# Nanobody variants against a DUF305 domain-containing protein

The target was a DUF305 domain-containing protein from an Actinomycetes bacterium.

Target sequence: MSCGDSPPRPRRTTRASLPPSRPPSGPERPMRLRRLIAPAIALLPLVLSACSGHGAHGGAQPAATTETATGLGIDDDNVAFARGMIGHHQQAVEMADLALSPSAKASPTVRALATRIKAEQSPEIEQMTQWLVGWGRPVALADHDGHDMVKMTGMMTDEEMTQLAGAKGVGFDTLWLSLMIEHHRSAIEAASTAKTAGSDAGVIALADRIITSQQAEIAEMQGLLDGQG

Starting nanobody, numbered sequentially along the chain: QVQLQESGGGLVQAGGSLRLSCKASGILVSKYNTTWYRQAPGKERELVALILSNGFTATVDSVKGRFTISRDNVQNTVYLEMNNLKPEDTAVYYCNAATFRYSLAYWGQGTQVTVSS

Predicted starting complex, target first:
């Protein structure tokens, strides 16, 4: 008996749309994802090495380089942080847009918070995007082979986003504040981890800013929940 | 059905210019991040330039200053303006549209750019 082998050809038709070939990578930088091939060349090393996943890609990394380093490419942990935090920040911007929609009837205080969060996080998305482009790494993962979407713990589920979109007035404010606090806590956790992992200096600097600003925002939002702001 | 259709490729002499177009149907380009990739024969596909849904753009160093990405939301089209073309820019150019959160990505079929010396 074995795990993973119950499905006959372990093949559930994941229908992920496939990029037309190898990962888009720069030859000199470890773009490294060469996976995105569609041609029916099953040369892929038997995707079916069942239980042999490529777990994390840790390792001592020369993450101290601010840009493309000589000798070594950027550590995969820095890439994963940037991609994950971009997705995380984009969801915060989407939550902010919901609060700014007239249909939410959000309070002036929540709207002011949403405006500020959007203004803070959009430039951080751009900064991380610039890093990924400079590193020669894809900004968004195309899901083609294994559902490689990097998703940070603590992001809102589709159900939570739908619930928020349907809420109004005081109910919207309460839910939005609760969800945004949870959302911020996960960003702080990821940023704290990035600081201790030997990350690139630019990543560490952004992580510091995220921790500082989002801790302050959590305190503000918690005060609003406690005081019914 | 979502479709991305590239056009504007062709044969050009070194030093010349081309403008590639990626016209979308079934989605609004303003809601997606659009990336141009290229793949030369025998080489891996590589990122060239991108434009985020909010309008922010970035290009790889090897084409910085020569290539510019832009978007026309009325025509639902993303452009790659390529100037001062070099033989090493010879490749099939693909556009890709995706969001940060969803795993779905749409690809065009590619347009050939050939730069002769």
């Amino acid at each position: 008996m074995s795990c993973g082998d119950s499905p006959p050809r372990p093949r559930r038709t994941t229908r992920a749309s496939l990029p037309p070939s190898r990962p888009p990578s720069g030859p000199e930088r470890p773009m490294r994802l060469r996976r995105l091939i569609a041609p029916a060349i099953a040369l892929l090393p038997l995707v079916l090495s069942a239980c042999s996943g490529h777990g994390a890609h840790g390792g001592a990394q020369p993450a101290a380089t601010t840009e493309t380093a000589t000798g070594l490419g950027i550590d995969d942990d820095n890439v994963a942080f940037a991609r994950g935090m971009i997705g995380h920040h984009q969801q915060a911007v989407e939550m902010a847009d919901l609060a700014l929609s007239p249909s939410a009837k959000a309070s002036p205080t929540v709207r002011a918070l949403a405006t500020r969060i959007k203004a803070e996080q959009s430039p951080e998305i751009e900064q991380m995007t610039q890093w990924l482009v400079g590193w020669g790494r894809p900004v968004a993962l195309a899901d083609h082979d294994g559902h490689d979407m990097v998703k940070m713990t603590g992001m809102m589920t589709d159900e939570e986003m739908t619930q928020l979109a349907g809420a109004k007035g005081v109910g919207f404010d309460t839910l939005w504040l609760s969800l945004m606090i949870e959302h911020h806590r996960s960003a702080i956790e990821a940023a704290s981890t990035a600081k201790t992992a030997g990350s690139d200096a630019g990543v560490i600097a952004l992580a510091d800013r995220i921790i500082t600003s989002q801790q302050a925002e959590i305190a503000e939002m918690q005060g609003l929940l406690d005081g019914q702001g | 059905q979502v479709q991305l259709q590239e056009s504007g490729g062709g044969l050009v002499q070194a030093g010349g210019s081309l403008r590639l177009s990626c016209k979308a149907s079934g989605i609004l380009v303003s809601k997606y991040n659009t990336t141009w990739y290229r793949q030369a024969p025998g080489k891996e596909r590589e990122l060239v330039a991108l434009i985020l849904s909010n309008g922010f753009t970035a290009t790889v160093d090897s084409v910085k200053g020569r290539f510019t990405i832009s978007r026309d939301n009325v025509q639902n089209t993303v452009y790659l303006e390529m100037n001062n073309l070099k033989p090493e820019d010879t490749a099939v150019y693909y556009c890709n549209a995706a969001t940060f959160r969803y795993s779905l990505a749409y690809w065009g079929q590619g347009t050939q750019v050939t730069v002769s010396s």

All structures and binding effects described here were computed, and none was measured.

## Phe56Tyr/Thr59Val/Arg101Val/Ser103Thr

In the binder's CDR2, Phe56 lay against target Glu126, Thr129 and Gln130. In CDR3, Arg101 formed salt bridges with target Glu94 and Asp158. Binder Thr59 and Ser103 made only glancing contacts. The variant was predicted to bind far worse than the starting design.

It adopted a different pose, with Tyr56 hydrogen-bonded to the backbone of target Glu126 and Val101 against target Gln91 and Met155. Losing the salt bridges may have contributed.

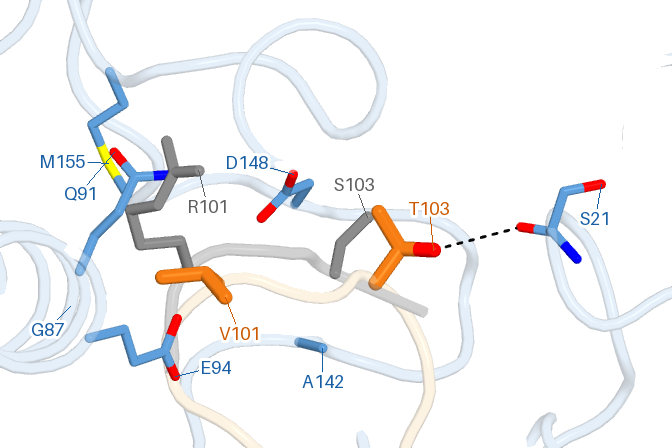
Arg101Val/Ser103Thr near target Gln91, Glu94, Asp148 and Met155, with old side chains gray, new ones orange and target residues blue. Dashes in these pictures mark polar contacts in a single prediction; some don't hold up in repeat predictions, and the text doesn't count them.

## Tyr102Ile

Tyr102 in CDR3 had no lasting contact with the target. With isoleucine there, predicted affinity was about the same, and the starting design was kept. The pose shifted, but Ile102 found no steady partner either, suggesting that the ring contributed little.

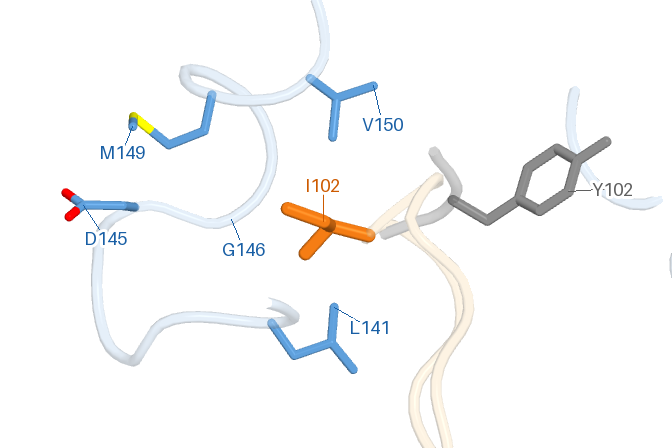
Tyr102Ile with target Leu141, Asp145 and Met149, the old binder superimposed on the new pose.

## Phe56Gly/Ala58Asp/Phe100Leu/Leu104Met

Binder Phe56 and Ala58 rested on one target helix, the alanine against Val133. Phe100 in CDR3 contacted target Ile86, Gln90, Ile125 and Val139, while Leu104 grazed target Arg15. This variant scored far below the start and could not be placed reliably. Removing a ring and putting a charge beside a valine were both plausible causes.

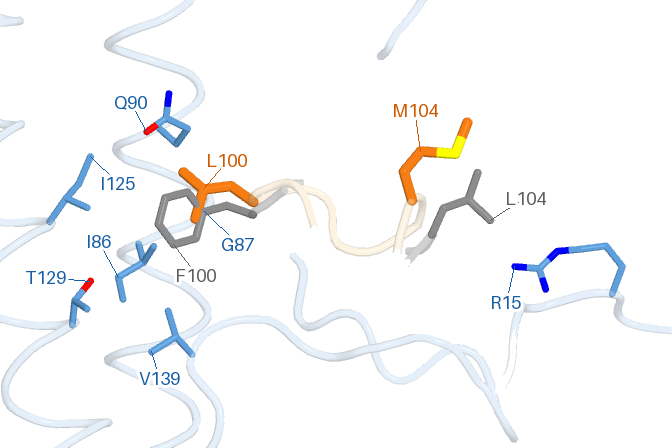
Phe100Leu/Leu104Met overlaid on the earlier pose, with target Arg15, Ile86, Gln90 and Val139.

## Phe100Leu/Arg101Ser/Ser103Gly

These CDR3 changes replaced the ring beside target Ile86, the arginine paired with target Glu94 and Asp158, and a loosely engaged serine. Predicted affinity was lower than at the start.

Leu100 kept target Ile86 and Gln90 but lost Ile125 and Val139. Ser101 sat against target Gln90 and Gln91 and hydrogen-bonded to Glu94. In this setting, that bond may not have offset the lost packing and salt bridges.

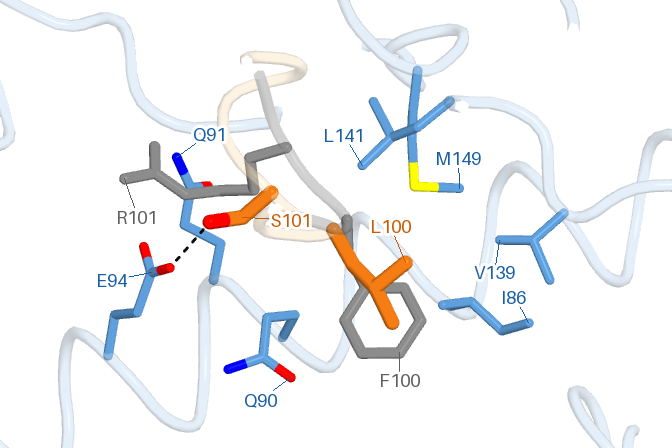
Phe100Leu/Arg101Ser beside target Ile86, Gln90, Gln91 and Glu94.

## Ala58Gly/Phe100Gly/Arg101Lys

Binder Ala58 and Phe100 supplied nonpolar contacts, including those with target Val133 and Ile86 respectively, and Arg101 supplied salt bridges. The variant was expected to be a far weaker binder than the start, and no dependable pose emerged. Lysine preserved the charge, so the glycines, which remove packing surface and loosen the backbone, were the likelier cause.

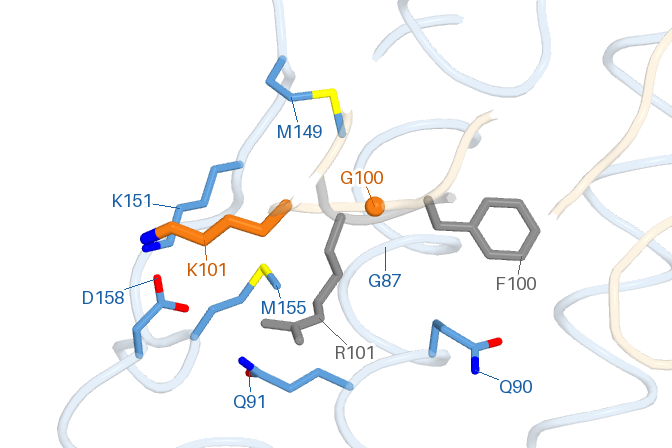
Arg101Lys/Phe100Gly overlaid on the earlier pose, with target Gln90, Gln91, Met155 and Asp158.

## Leu52His/Phe56Tyr/Tyr102Phe/Ser103Arg

Leu52 and Phe56 in CDR2 both touched target Thr129, whereas binder Tyr102 and Ser103 made little or no contact. Together the changes were expected to reduce affinity sharply relative to the start. The pose was uncertain, leaving no contacts to explain the loss.

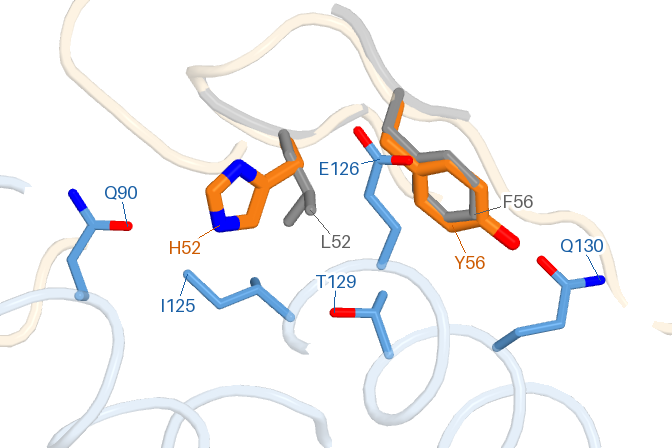
Phe56Tyr/Leu52His overlaid on the earlier pose, with target Glu126, Thr129 and Gln130.

## Phe56His/Ala58Leu/Phe100Asn/Ser103Arg

Binder Phe56 and Ala58 lined the target helix from Glu126 to Val133, Phe100 met the patch around target Ile86, and Ser103 was peripheral. Predicted affinity was far lower than for the starting design, with no reliable placement. Making both phenylalanines polar could have weakened the packing, and Leu58 may have been too bulky.

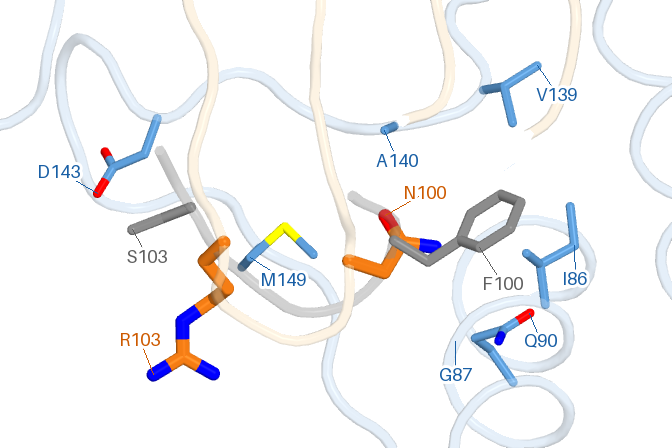
Phe100Asn/Ser103Arg overlaid on the earlier pose, with target Ile86, Gln90, Val139 and Asp143.

## Asn33Ile/Phe100Leu/Tyr102Thr

Asn33 in CDR1 and Tyr102 in CDR3 lacked steady contacts, while Phe100 touched target Ile86, Gln90, Ile125 and Val139. The variant was predicted to bind better and became the best design so far, carrying all three changes forward.

In a shifted pose, Ile33 and Leu100 both met Val139 and Ala140 in a target loop, and Leu100 also touched target Ile86 and Gly87. Thr102 stayed unengaged, and binder Asn54 lost its hydrogen bond to target Glu126. The new nonpolar contact from Ile33 was a plausible source of the gain, though it was not tested alone.

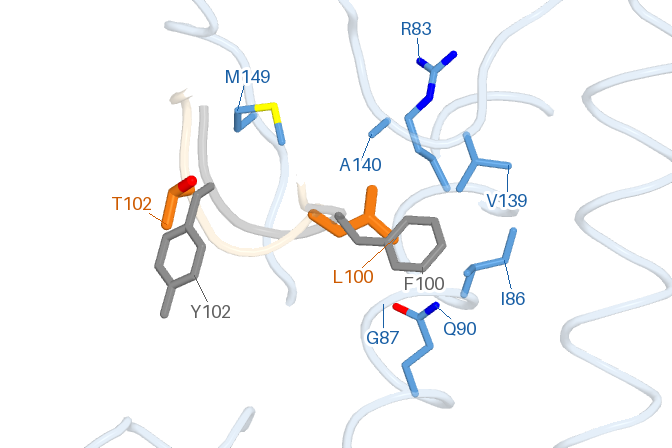
Phe100Leu/Tyr102Thr with target Ile86, Gly87, Val139 and Ala140, the old binder superimposed on the new pose.

## Phe56His/Ala98Val/Leu100Gln/Arg101Tyr

Binder Phe56 and Leu100 each rested on a target helix, Ala98 brushed target Ala140 and Leu141, and Arg101 paired with target Asp158. The variant scored far below the best design so far, and its pose was unresolved. As with asparagine earlier, a polar amide at binder position 100 may have suited the nonpolar patch poorly.

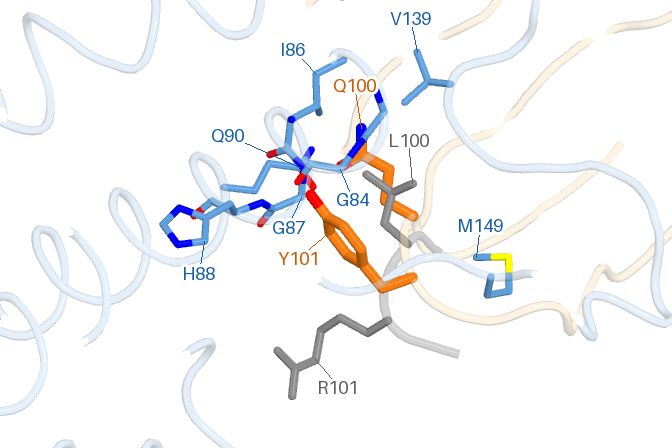
Leu100Gln/Arg101Tyr overlaid on the earlier pose, with target Ile86, Gly87, Gln90 and Val139.

## Leu50Tyr/Thr59Ile/Thr99Gly/Thr102Asn

Leu50 in CDR2 sat against target Val133 and Val139, and the three binder threonines made marginal contact at most. This combination was predicted to bind far worse than the best design so far. No trustworthy pose was found, but tyrosine may have crowded the two valines.

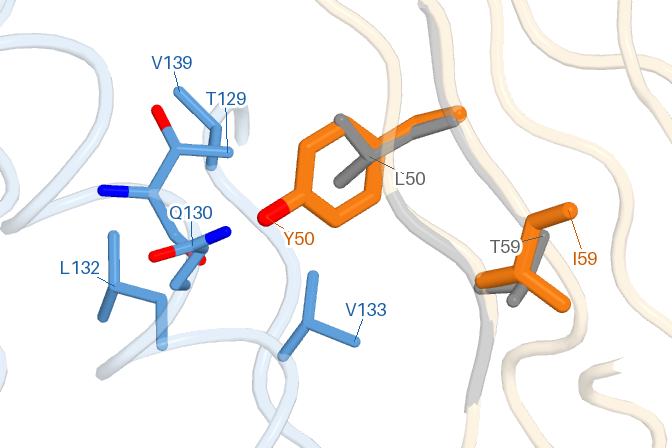
Leu50Tyr/Thr59Ile overlaid on the earlier pose, with target Thr129, Val133 and Val139.

## Phe56Tyr/Thr59Leu/Leu100Val

Binder Phe56 covered target Glu126, Thr129 and Gln130, Thr59 grazed target Val133, and Leu100 reached target Ile86, Gly87, Val139 and Ala140. Predicted affinity was essentially unchanged, and the changes were not kept.

Tyr56 retained the packing and added a hydrogen bond to target Gln130. Val100 exchanged target Ile86 for Arg83. These conservative replacements appeared to be tolerated here, although opposing effects could have cancelled.

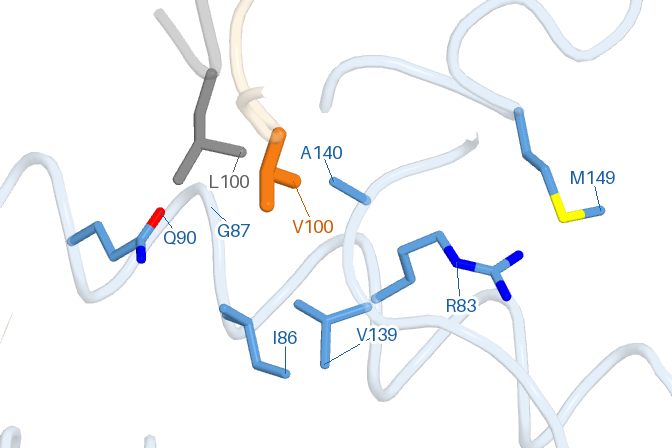
Leu100Val among target Arg83, Ile86, Gly87, Val139 and Ala140.

## Ser53Asp/Phe56Leu/Arg101Ser/Ala105Glu

Binder Ser53 lightly touched target Gln90, Phe56 lay along the target's Glu126 helix, Arg101 paired with target Asp158, and Ala105 skimmed the target loop from Leu141 to His144. The variant was expected to be a weaker binder than the best design so far.

Asp53 hydrogen-bonded to target Gln90 and Glu105 met target Ala142. However, Leu56 did not reach target Gln130, and Ser101 had no steady partner. Those losses may have outweighed the additions.

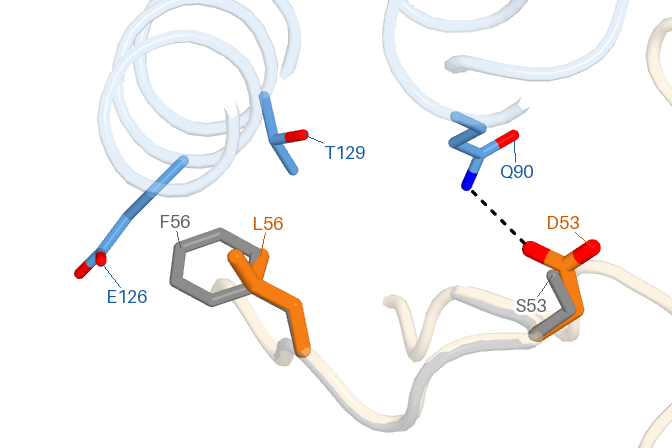
Phe56Leu/Ser53Asp with target Gln90, Glu126 and Thr129, the old binder superimposed on the new pose.

## Leu52Thr/Phe56Arg/Ala58Met/Ala105Met

Leu52, Phe56 and Ala58 formed a nonpolar CDR2 face over target Thr129, Val133 and their neighbors, while binder Ala105 was marginal. Predicted affinity was much lower than for the best design so far, and the binder could not be positioned with confidence. Altering the size or polarity of three packing residues probably spoiled the fit.

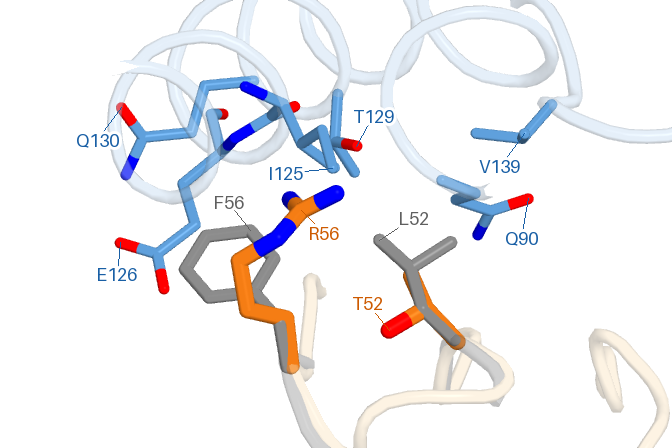
Phe56Arg/Leu52Thr overlaid on the earlier pose, with target Glu126, Thr129, Gln130 and Val139.

## Leu50Phe

Binder Leu50 contacted target Val133 and Val139. This single change was expected to reduce affinity greatly and was dropped. It gave no reliable pose. Because phenylalanine is also hydrophobic, the loss pointed to size or shape, consistent with the earlier variant containing Tyr50.

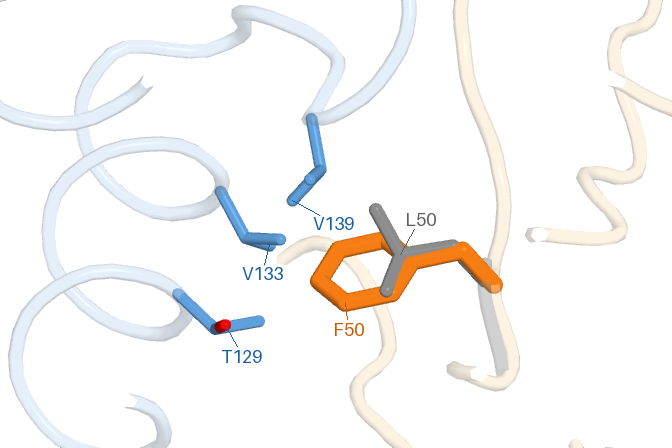
Leu50Phe overlaid on the earlier pose, with target Thr129, Val133 and Val139.

## Tyr32Asn/Arg101Ser/Ser103Gly/Ala105Glu

Tyr32 in CDR1 had no steady contact, Arg101 paired with target Asp158, and binder Ser103 and Ala105 brushed the target loop around His144. The variant scored above the best design so far, and all four changes were carried forward.

Ser101 settled against target Gln90 and Gln91 and hydrogen-bonded to Glu94, while Glu105 met target Ala142. Asn32 and Gly103 made little or no contact. The shifted pose restored the bond from binder Asn54 to target Glu126, although Leu100 lost target Val139. Ser101 had also appeared in two lower-scoring variants, so any benefit probably depended on the surrounding residues.

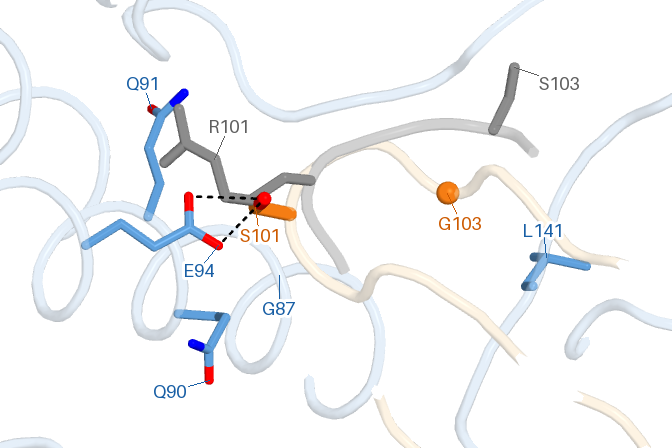
Arg101Ser/Ser103Gly with target Gln90, Gln91, Glu94 and Leu141, the old binder superimposed on the new pose.

## Lys31Leu

Lys31 in CDR1 made no persistent target contact. With leucine, predicted affinity was higher, and this became the best design so far.

Leu31 made no steady contact either. As the pose shifted, binder Asn32 reached target Gln90 and Phe56 regained target Thr129, while Leu52 lost target Glu126 and Thr129. The contacts did not clearly explain the gain, which may have been an indirect effect on loop shape.

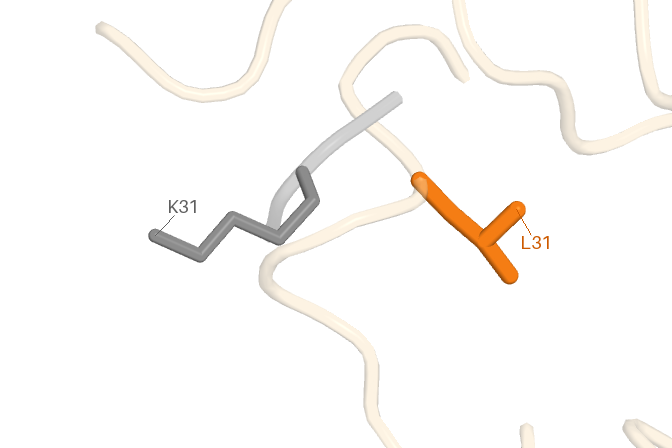
Lys31Leu, with no target residue near enough to be drawn.

## Ser101Arg

Binder Ser101 touched target Gln90 and Gln91 and hydrogen-bonded to Glu94. With arginine restored, the variant was predicted to bind far worse than the best design so far, so serine stayed.

Arg101 only grazed target Glu94 and Asp158. Binder Asn32, Ile33 and Leu100 lost their contacts with target Gln90, Val139 and Ile86, respectively. Although arginine had formed salt bridges in earlier designs, its long side chain apparently did not fit this arrangement.

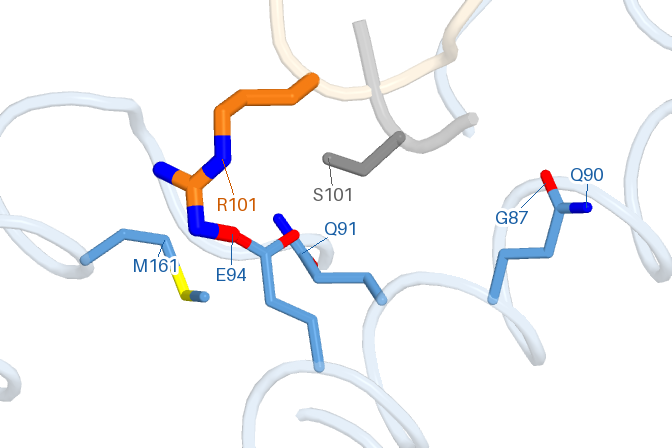
Ser101Arg beside target Gln90, Gln91 and Glu94.

## Lys31Leu/Tyr32Asn/Asn33Ile/Phe100Leu/Arg101Ser/Tyr102Thr/Ser103Gly/Ala105Glu

The best design overall combined these changes. It was predicted to bind far better than the start, and its interface was modelled with confidence.

Final sequence: QVQLQESGGGLVQAGGSLRLSCKASGILVSLNITTWYRQAPGKERELVALILSNGFTATVDSVKGRFTISRDNVQNTVYLEMNNLKPEDTAVYYCNAATLSTGLEYWGQGTQVTVSS

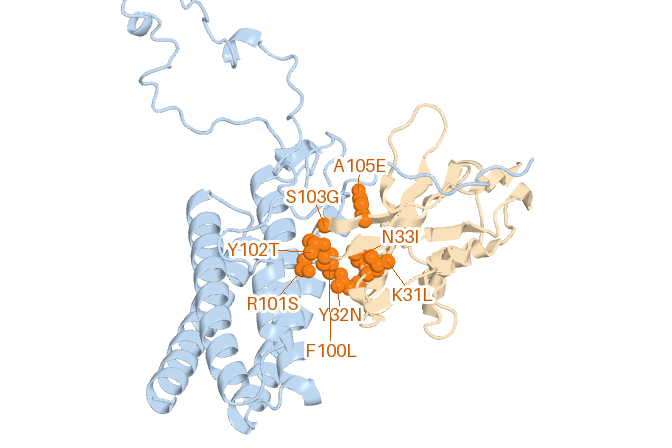
The whole final complex, with the target pale blue, the binder pale orange and side chains that differ from the start as orange spheres.

## What the predictions favor

Along the target helix from Glu126 to Val133, the predictions favored the binder's original surface: Leu47, Leu50 and a small Ala58 against the valine, an aromatic ring at 56, and Asn54 hydrogen-bonded to the glutamate. Tyrosine at 56 was tolerated in one combination.

They also favored aliphatic side chains at binder positions 33 and 100, facing target Val139 and Ile86. In the final setting, position 101 was best served by a small hydrogen-bonding serine facing target Glu94. Binder Asn32 met target Gln90, and Tyr37, Glu105 and Trp107 gathered around target Leu141. Leucine was preferred to lysine at binder position 31 despite making no steady contact.

The clearest things to avoid, each shown by a single change, were phenylalanine at 50 and arginine at 101 in the remodelled CDR3. Glycine or polar amides at 100, replacements of Ala58, and residues other than phenylalanine or tyrosine at 56 also scored poorly, but were tested only alongside other changes.